The surface that this binder covers is a mostly nonpolar patch, made from the end of a helix, the loop that follows it, nearby strands and the tail of the chain. It belongs to a DUF2195 family protein from Massilia, and the binder is a minibinder of 88 residues that lays its first and fourth helices across it. Every structure and every binding outcome here comes from computation, not from the bench, so whether any of these designs really binds is unknown.

Target sequence: MMVIRSKLIQSAVLAVLGGGAAVSSAHAGEVTFQNSLRACVTITDVKISTQANLVLASTNIQMRKSIAECRCLSAVANYTSSVDAGGVRDVLQSGSIVLLSGGAKTFVLASDPTSVANKRVQVTLSCAGPL
Starting binder sequence: SKKRKIAIENLPFLPGMLEKNGEDPEEFGEFLETNKDAIVAYLLDEDDASFLQAVANSFKSKKKAEKLIKILEKFRKSLQKVLKQEEQ

A model of the two together, with the target as the first chain:
Amino acid sequence: MMVIRSKLIQSAVLAVLGGGAAVSSAHAGEVTFQNSLRACVTITDVKISTQANLVLASTNIQMRKSIAECRCLSAVANYTSSVDAGGVRDVLQSGSIVLLSGGAKTFVLASDPTSVANKRVQVTLSCAGPL
Amino acid sequence: SKKRKIAIENLPFLPGMLEKNGEDPEEFGEFLETNKDAIVAYLLDEDDASFLQAVANSFKSKKKAEKLIKILEKFRKSLQKVLKQEEQ
Repeated sequence: MMVIRSKLIQSAVLAVLGGGAAVSSAHAGEVTFQNSLRACVTITDVKISTQANLVLASTNIQMRKSIAECRCLSAVANYTSSVDAGGVRDVLQSGSIVLLSGGAKTFVLASDPTSVANKRVQVTLSCAGPL
Repeated sequence: SKKRKIAIENLPFLPGMLEKNGEDPEEFGEFLETNKDAIVAYLLDEDDASFLQAVANSFKSKKKAEKLIKILEKFRKSLQKVLKQEEQ
């Protein structure tokens, strides 16, 4: 993880205007996956982006074997995205993905980029319950 | 068809669903293999009659037949969620 601490740059000219300009500084810090299905699937090529206020993790999933062999009751897997907020685990997003075949899978980590700004995001992946 | 391929790929989850609902998957193994096409057609909402007849022919207990049908209805709903997401 690289943390760039920008010094307060006191530009005498337009410092106030620069400080007020479109401060869209929300970006995720480190994102880690807690993959309880790792005997069945591998998550690789993780890329974080922000689109239309959604924070997304684009990934590549490699299927080692069916998640039925990891005791899942369906091909649907659940995930949660959370951050540590003052010692309390704060869940930002929950969703599901289908794990029948590998390939590109996108996780929605947050619906507000400020929720993840400079925070460690933990994504958990597990079997969905029965439907 | 793509939907049929997906349905077939989901059949490995059925033993776990049976066990979760109090049935012994081993008891249903021959039924599942023998009637795979009827089961797949039922799961895809294409033909209920063949599956229901197969159940009636294979299980003398009305209570067991009805329970199996209810479990397969749950499994069908789970498959519909998978199909919906795979169409995106």

In the starting model, Phe13 on the binder's helix 1 sits against the target's Ile67, Ala68, Cys72, Leu73, Ser74 and Ala75. Lys20, further along that helix, rests on target Leu73 and Pro130. On helix 4, Lys81 covers target Val76 and Leu131, while Val82, Gln85 and Glu86 gather around target Val98, and Gln85 also hydrogen-bonds to Ser96. Each step below tests one or two mutations on the running best, which at first is this starting design.

Problem: Asn10Trp and Val82Met are made together. Asn10, on helix 1, only grazes target Ala75 and Leu100; Val82, on helix 4, sits against Val98. What do two larger side chains do here?

Solution: The double mutant is a poorer predicted binder, and the running best stays as it was. The model finds no reliable placement for it, so there are no new contacts to read, and the pair cannot be separated.

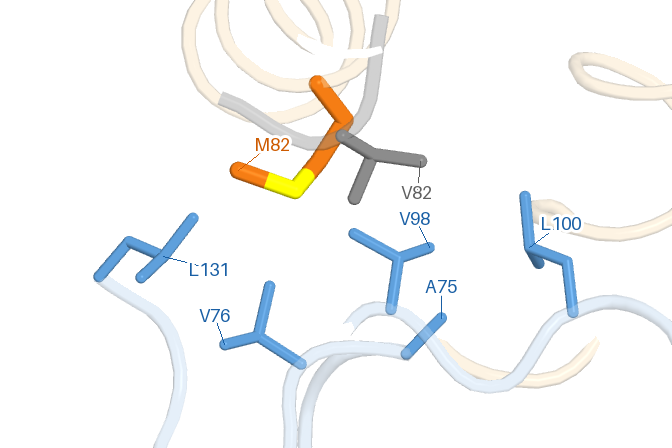
Val82Met in close-up, with the old side chain in gray, the new one in orange and target residues including Val76, Val98 and Leu131 in blue. Throughout, dashed lines are the polar contacts of just the one model drawn; the text goes by what most predictions agree on, which may be fewer bonds.

Problem: Asn10Gln lengthens the side chain that grazes Ala75 and Leu100, and Ser78Asp puts a negative charge on helix 4, where Ser78 lightly touches target Ser74 and Leu131. How does the pair fare?

Solution: It is expected to be a much weaker binder, and neither mutation is kept. No dependable pose emerges. One possible reason is that a charge at position 78 is poorly suited to nonpolar Leu131, though the loss may belong to either mutation.

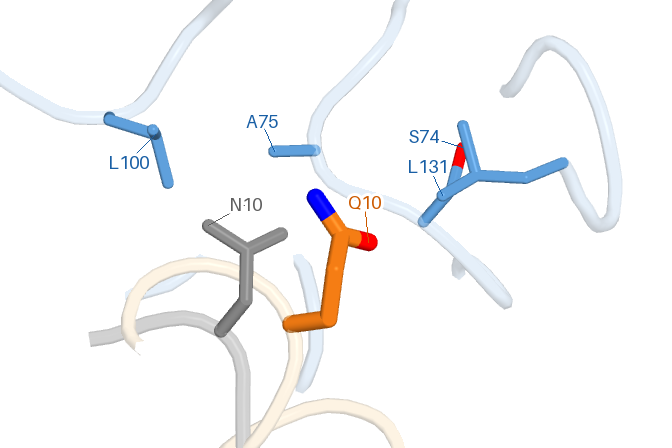
Asn10Gln beside target Ser74, Ala75, Leu100 and Leu131.

Problem: Asn10Gln returns, now with Lys20Asn. Lys20 lies along target Leu73 and Pro130, and asparagine is shorter but still polar. Does the exchange pay?

Solution: No; this version is a poorer predicted binder, and the running best is unchanged. The modelled pose is again too uncertain to show contacts. Asparagine offers less nonpolar surface to Leu73 and Pro130 than lysine's long chain, which may contribute.

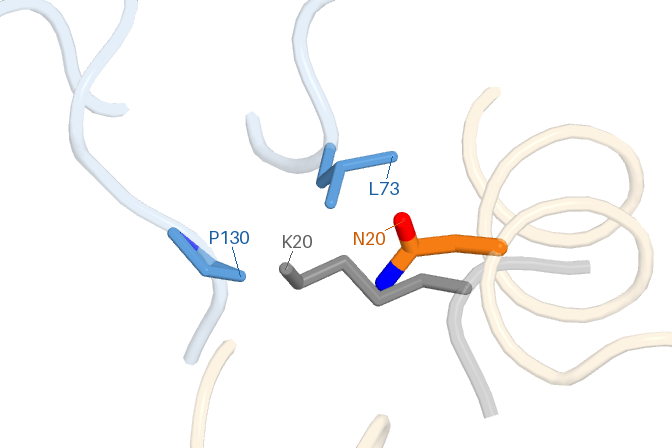
Lys20Asn beside target Leu73 and Pro130.

Problem: Asn10Asp and Gln85Glu each trade a neutral amide for a negative charge. Asn10 grazes Ala75 and Leu100, while Gln85 hydrogen-bonds to target Ser96 and covers Val98. What does the added charge do?

Solution: The design is expected to be a weaker binder, so both mutations are dropped. Its interface cannot be read with confidence. The likely cost is charge placed beside largely nonpolar neighbors, but the step does not show which position matters more.

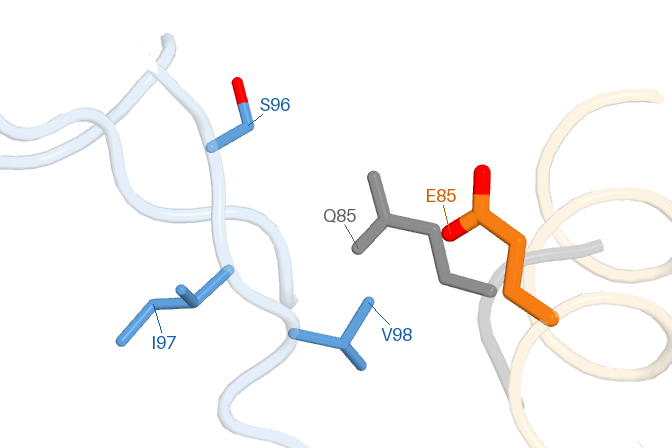
Gln85Glu beside target Ser96, Ile97 and Val98.

Problem: Glu9Trp and Glu86Val replace two acidic residues with nonpolar ones. Glu9, on helix 1, just reaches target Leu100; Glu86, near the end of helix 4, lies against Val98. Would greasier contacts help?

Solution: Together they give a far poorer predicted binder, and the running best stands. Matching nonpolar with nonpolar looks sensible on paper, yet the model offers no trustworthy pose, and nothing in the contacts explains the drop.

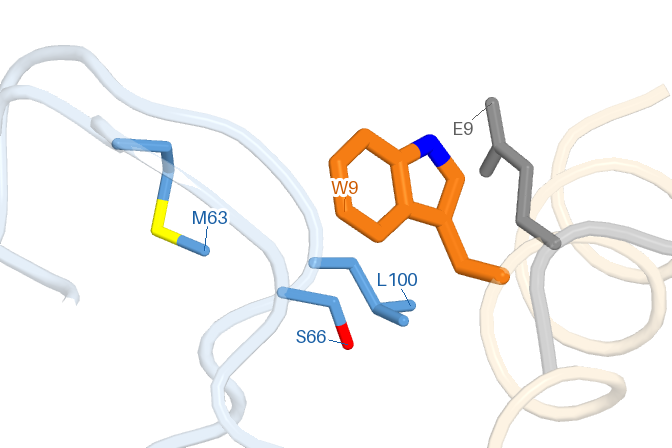
Glu9Trp beside target Met63, Ser66 and Leu100.

Problem: Phe13Ile and Gly16Ala come as a pair on helix 1. Phe13 touches six target residues, from Ile67 to Ala75, and Gly16 merely brushes Leu73. Can a branched aliphatic side chain stand in for the ring while position 16 gains a methyl group?

Solution: This pair is predicted to bind much more weakly, and it is not carried forward. The new interface is not modelled with confidence. Losing the aromatic ring is a plausible cause, but Gly16Ala changes at the same time.

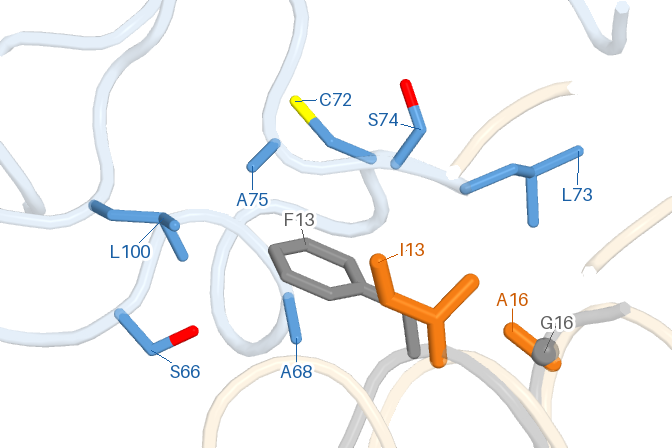
Phe13Ile and Gly16Ala, with the variant laid onto the earlier design's pose, near target residues including Ala68, Cys72 and Leu73.

Problem: Asn10Ser and Lys20Ala both shorten helix 1 side chains. Asn10 grazes Ala75 and Leu100; Lys20 covers Leu73 and Pro130. What happens when both become small?

Solution: The result is a better predicted binder and becomes the new running best, with both mutations carried forward. Ser10 still brushes Leu100, and Ala20 keeps its contact with Leu73 but gives up Pro130. A small nonpolar residue may suit Leu73 without burying a charge, though the gain cannot be assigned to either mutation.

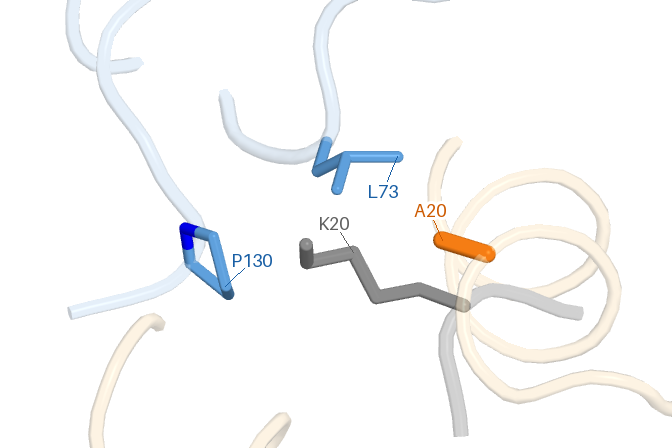
Lys20Ala beside target Leu73 and Pro130.

Problem: On helix 4, Lys77Glu reverses a charge and Glu86Gln removes one. Lys77 lightly touches target Leu131, and Glu86 lies against Val98. Does the new charge pattern suit the target?

Solution: It is expected to be a weaker binder than the running best, which stays in place. No confident set of contacts comes with it, and the old contacts alone do not say why.

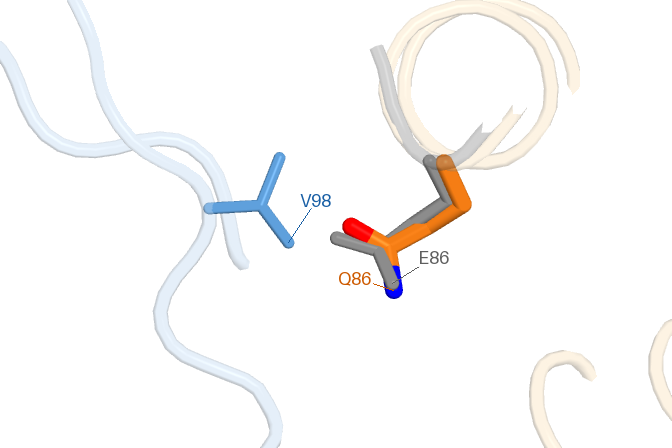
Glu86Gln beside target Val98.

Problem: Ser10Leu is made alone. The serine at this position grazes target Leu100, a nonpolar neighbor. Does a leucine make more of it?

Solution: The prediction falls a long way: this is a far poorer predicted binder, and Ser10 remains. The model cannot place the interface reliably. A bulkier, greasy side chain may not fit where the contact is so slight.

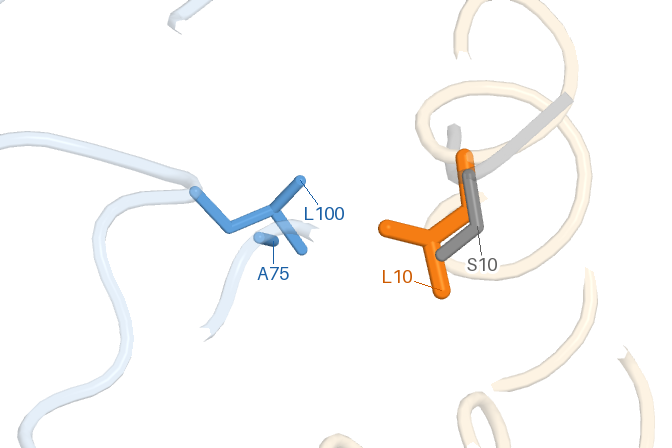
Ser10Leu beside target Ala75 and Leu100.

Problem: Phe13Ile is now tested without a partner. The phenylalanine still covers Ile67, Ala68, Cys72, Leu73, Ser74 and Ala75. How much rests on this one residue?

Solution: A great deal, it seems, since the mutant is expected to be a much weaker binder and is set aside. With no steady pose to inspect, the inference rests on chemistry: isoleucine is nonpolar too, but it lacks the flat aromatic ring.

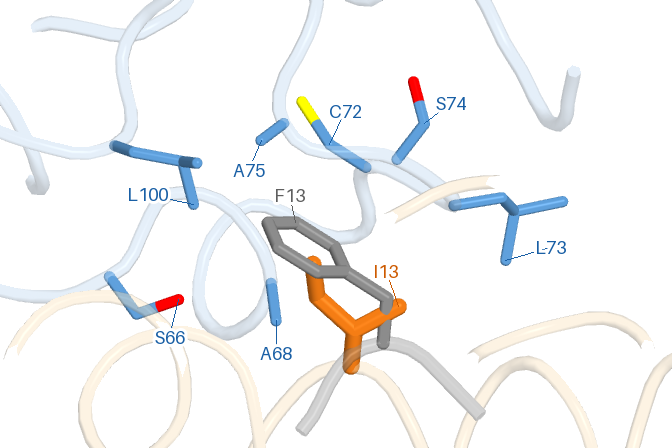
Phe13Ile beside target residues including Ala68, Cys72, Leu73 and Ala75.

Problem: Gly16Asn gives helix 1 a polar side chain where there was none. Gly16 barely meets target Leu73. What can an amide do here?

Solution: It makes a far better predicted binder, and Asn16 joins the running best. The asparagine side chain hydrogen-bonds to the backbone of target Ala68 and Cys72 and lies against Arg71. Nearby, binder Met17 now covers Leu73 and Glu19 forms a salt bridge with Arg71. Because the mutation stands alone, the gain follows from it, probably through these new polar contacts.

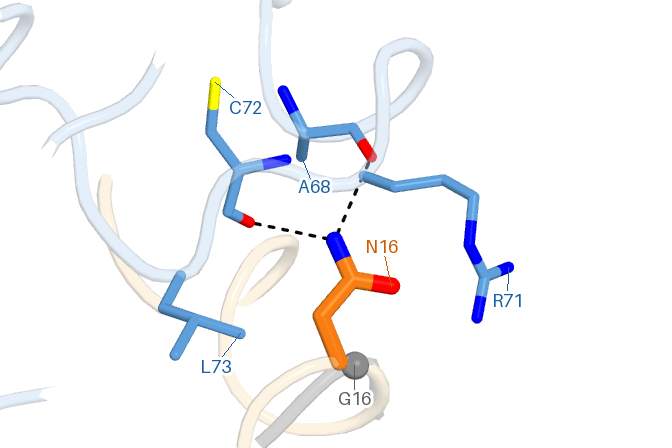
Gly16Asn beside target Ala68, Arg71, Cys72 and Leu73.

Problem: Met17Ala trims a helix 1 side chain that covers Leu73, and Ser78Val makes helix 4 less polar where Ser78 grazes Ser74. Does the interface lose or gain?

Solution: It gains: the pair is a better predicted binder and becomes the running best. Ala17 now only grazes Leu73 and Leu131, while Val78 settles against Leu131, as does Phe75. Asn16 reaches Leu73 as well, and Lys81 takes over the hydrogen bond to Ser96 that Gln85 gives up. Valine meeting leucine is a likely contributor, but the two mutations are not tested apart.

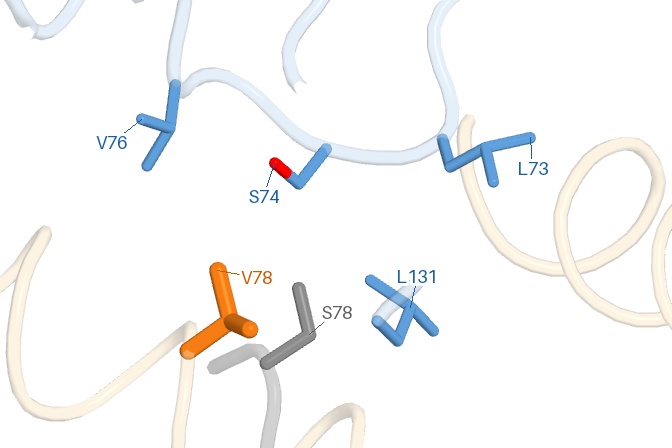
Ser78Val beside target Leu73, Ser74, Val76 and Leu131.

Problem: Phe13Leu puts another aliphatic side chain in place of the phenylalanine that covers the stretch from Ile67 to Ala75. Is leucine close enough?

Solution: The mutant is expected to be a far weaker binder, so Phe13 stays. Leu13 touches the same six target residues, and the one listed loss is Lys81's hydrogen bond to Ser96. The contact list therefore does not account for so large a drop; the missing aromatic ring may.

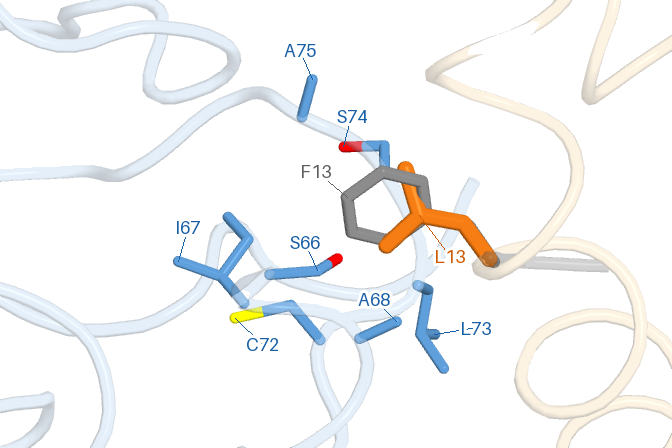
Phe13Leu beside target residues including Ile67, Ala68, Cys72 and Leu73.

Problem: Pro12Glu, on helix 1, replaces a residue that grazes target Ala68. Leu79Phe, on helix 4, changes one with no steady contact to the target. Do they shift the balance?

Solution: Hardly at all: the pair is predicted to bind about as well as the running best, which is kept. Glu12 hydrogen-bonds to Ser66 and covers Ala68, Phe79 still has no steady contact, and Val82 reaches Ala75. The added contacts may be offset by costs that the model's contacts don't reveal.

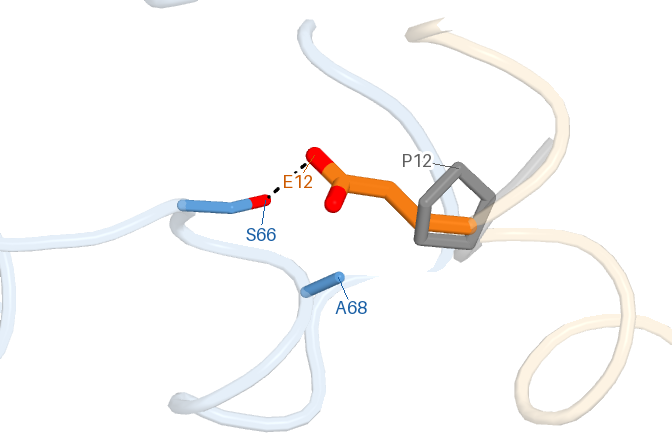
Pro12Glu beside target Ser66 and Ala68.

Problem: Phe13Tyr keeps the aromatic ring and adds a hydroxyl group, in the place that covers Ile67 through Ala75. Is the extra polar group welcome?

Solution: The tyrosine version is a poorer predicted binder, and the mutation is not kept. Tyr13 holds all six contacts and adds a hydrogen bond to Ser66, but Asn16 loses Leu73, Lys81 loses its hydrogen bond to Ser96 and Glu86 loses Val98. The hydroxyl probably costs more at this nonpolar spot than its new bond returns.

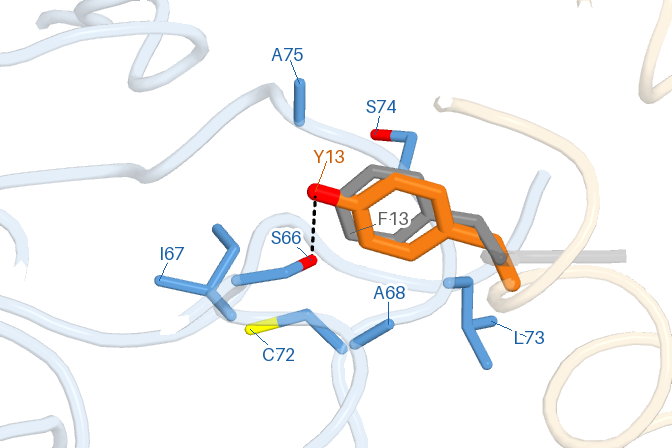
Phe13Tyr beside target residues including Ser66, Ala68, Cys72 and Leu73.

Problem: Phe75Arg and Glu86Pro both fall on helix 4. Phe75 covers target Leu131, and Glu86 lies against Val98 and Leu100. What do a charged side chain and a proline do to this helix's grip?

Solution: They leave a weaker expected binder, and the running best is unchanged. Arg75 hydrogen-bonds to the backbone of Leu73, but Pro86 has no steady target contact. Asn16 also loses Leu73, Lys74 loses Leu131 and Lys81 loses its bond to Ser96. Proline fits poorly within a helix, which may be part of the reason.

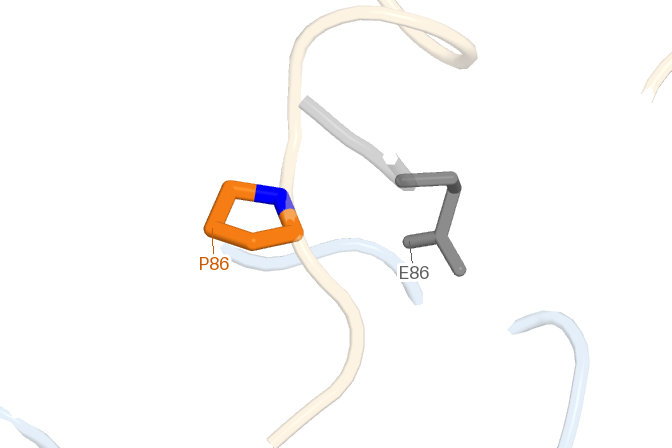
Glu86Pro, with the old binder laid onto the new pose and no target residue close enough to be drawn.

Problem: Glu9Trp is tried by itself. In the running best, Glu9 lies against target Leu100. Does a large aromatic ring do better there?

Solution: It does not; the mutant is a poorer predicted binder, and Glu9 is retained. Trp9 covers the same Leu100, so the contacts give no explanation for the loss.

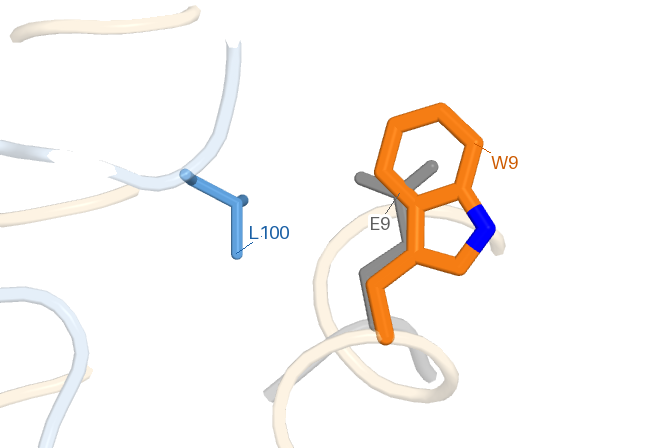
Glu9Trp beside target Leu100.

Problem: Phe13Ser swaps the ring for a small polar side chain, at the position that touches Ile67, Ala68, Cys72, Leu73, Ser74 and Ala75. What remains without the bulk?

Solution: Very little, by prediction: it is expected to be a far weaker binder, and Phe13 stays. The model gives no reliable pose. Serine is too small and too polar to replace a ring among these neighbors, which likely explains the fall.

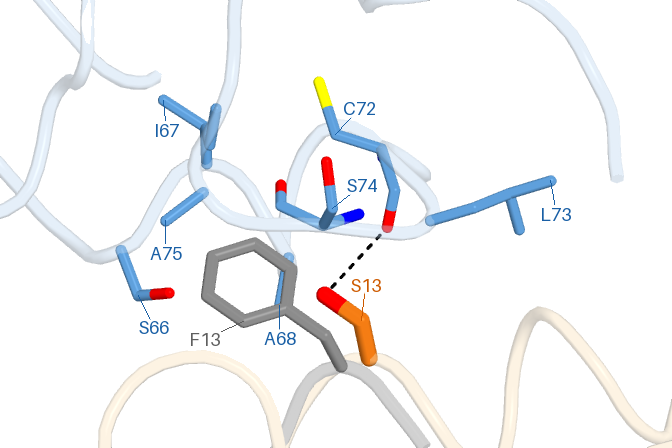
Phe13Ser beside target residues including Ile67, Ala68, Cys72 and Leu73.

The overall best is the design that carries Asn10Ser, Gly16Asn, Met17Ala, Lys20Ala and Ser78Val, a far better predicted binder than the starting one.

Final binder sequence: SKKRKIAIESLPFLPNALEANGEDPEEFGEFLETNKDAIVAYLLDEDDASFLQAVANSFKSKKKAEKLIKILEKFRKVLQKVLKQEEQ

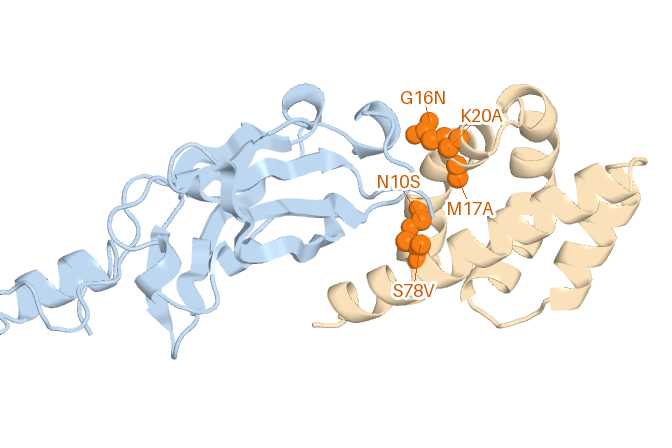
The whole final complex, with the target in pale blue, the binder in pale orange and the side chains that differ from the start as orange spheres.

What the predictions favor for this target is a helix 1 that presents an aromatic, nonpolar side chain at position 13. Isoleucine, leucine and serine there are all far worse, and tyrosine, which keeps the ring, is still worse. One turn along, position 16 wants a side chain that can hydrogen-bond to the exposed backbone of Ala68 and Cys72, as asparagine does, with Glu19 close by to pair with Arg71.

Around these, small residues look favorable at 10, 17 and 20, though serine, alanine and alanine each arrived with a partner mutation. Leucine at 10 is clearly disfavored, and tryptophan at 9 is poorer even though it keeps its contact.

On helix 4, a nonpolar residue at 78 appears to suit Leu131, while aspartate there belongs to a much weaker pair. Lys81, Val82, Gln85 and Glu86 hold the strand around Ser96 and Val98. Changes at the last three lower the prediction whenever they are tried, but always alongside another mutation, so the case for leaving them alone is reasonable, not proven. The broader caution is that extra contacts, or the same contacts kept, do not guarantee a better predicted binder.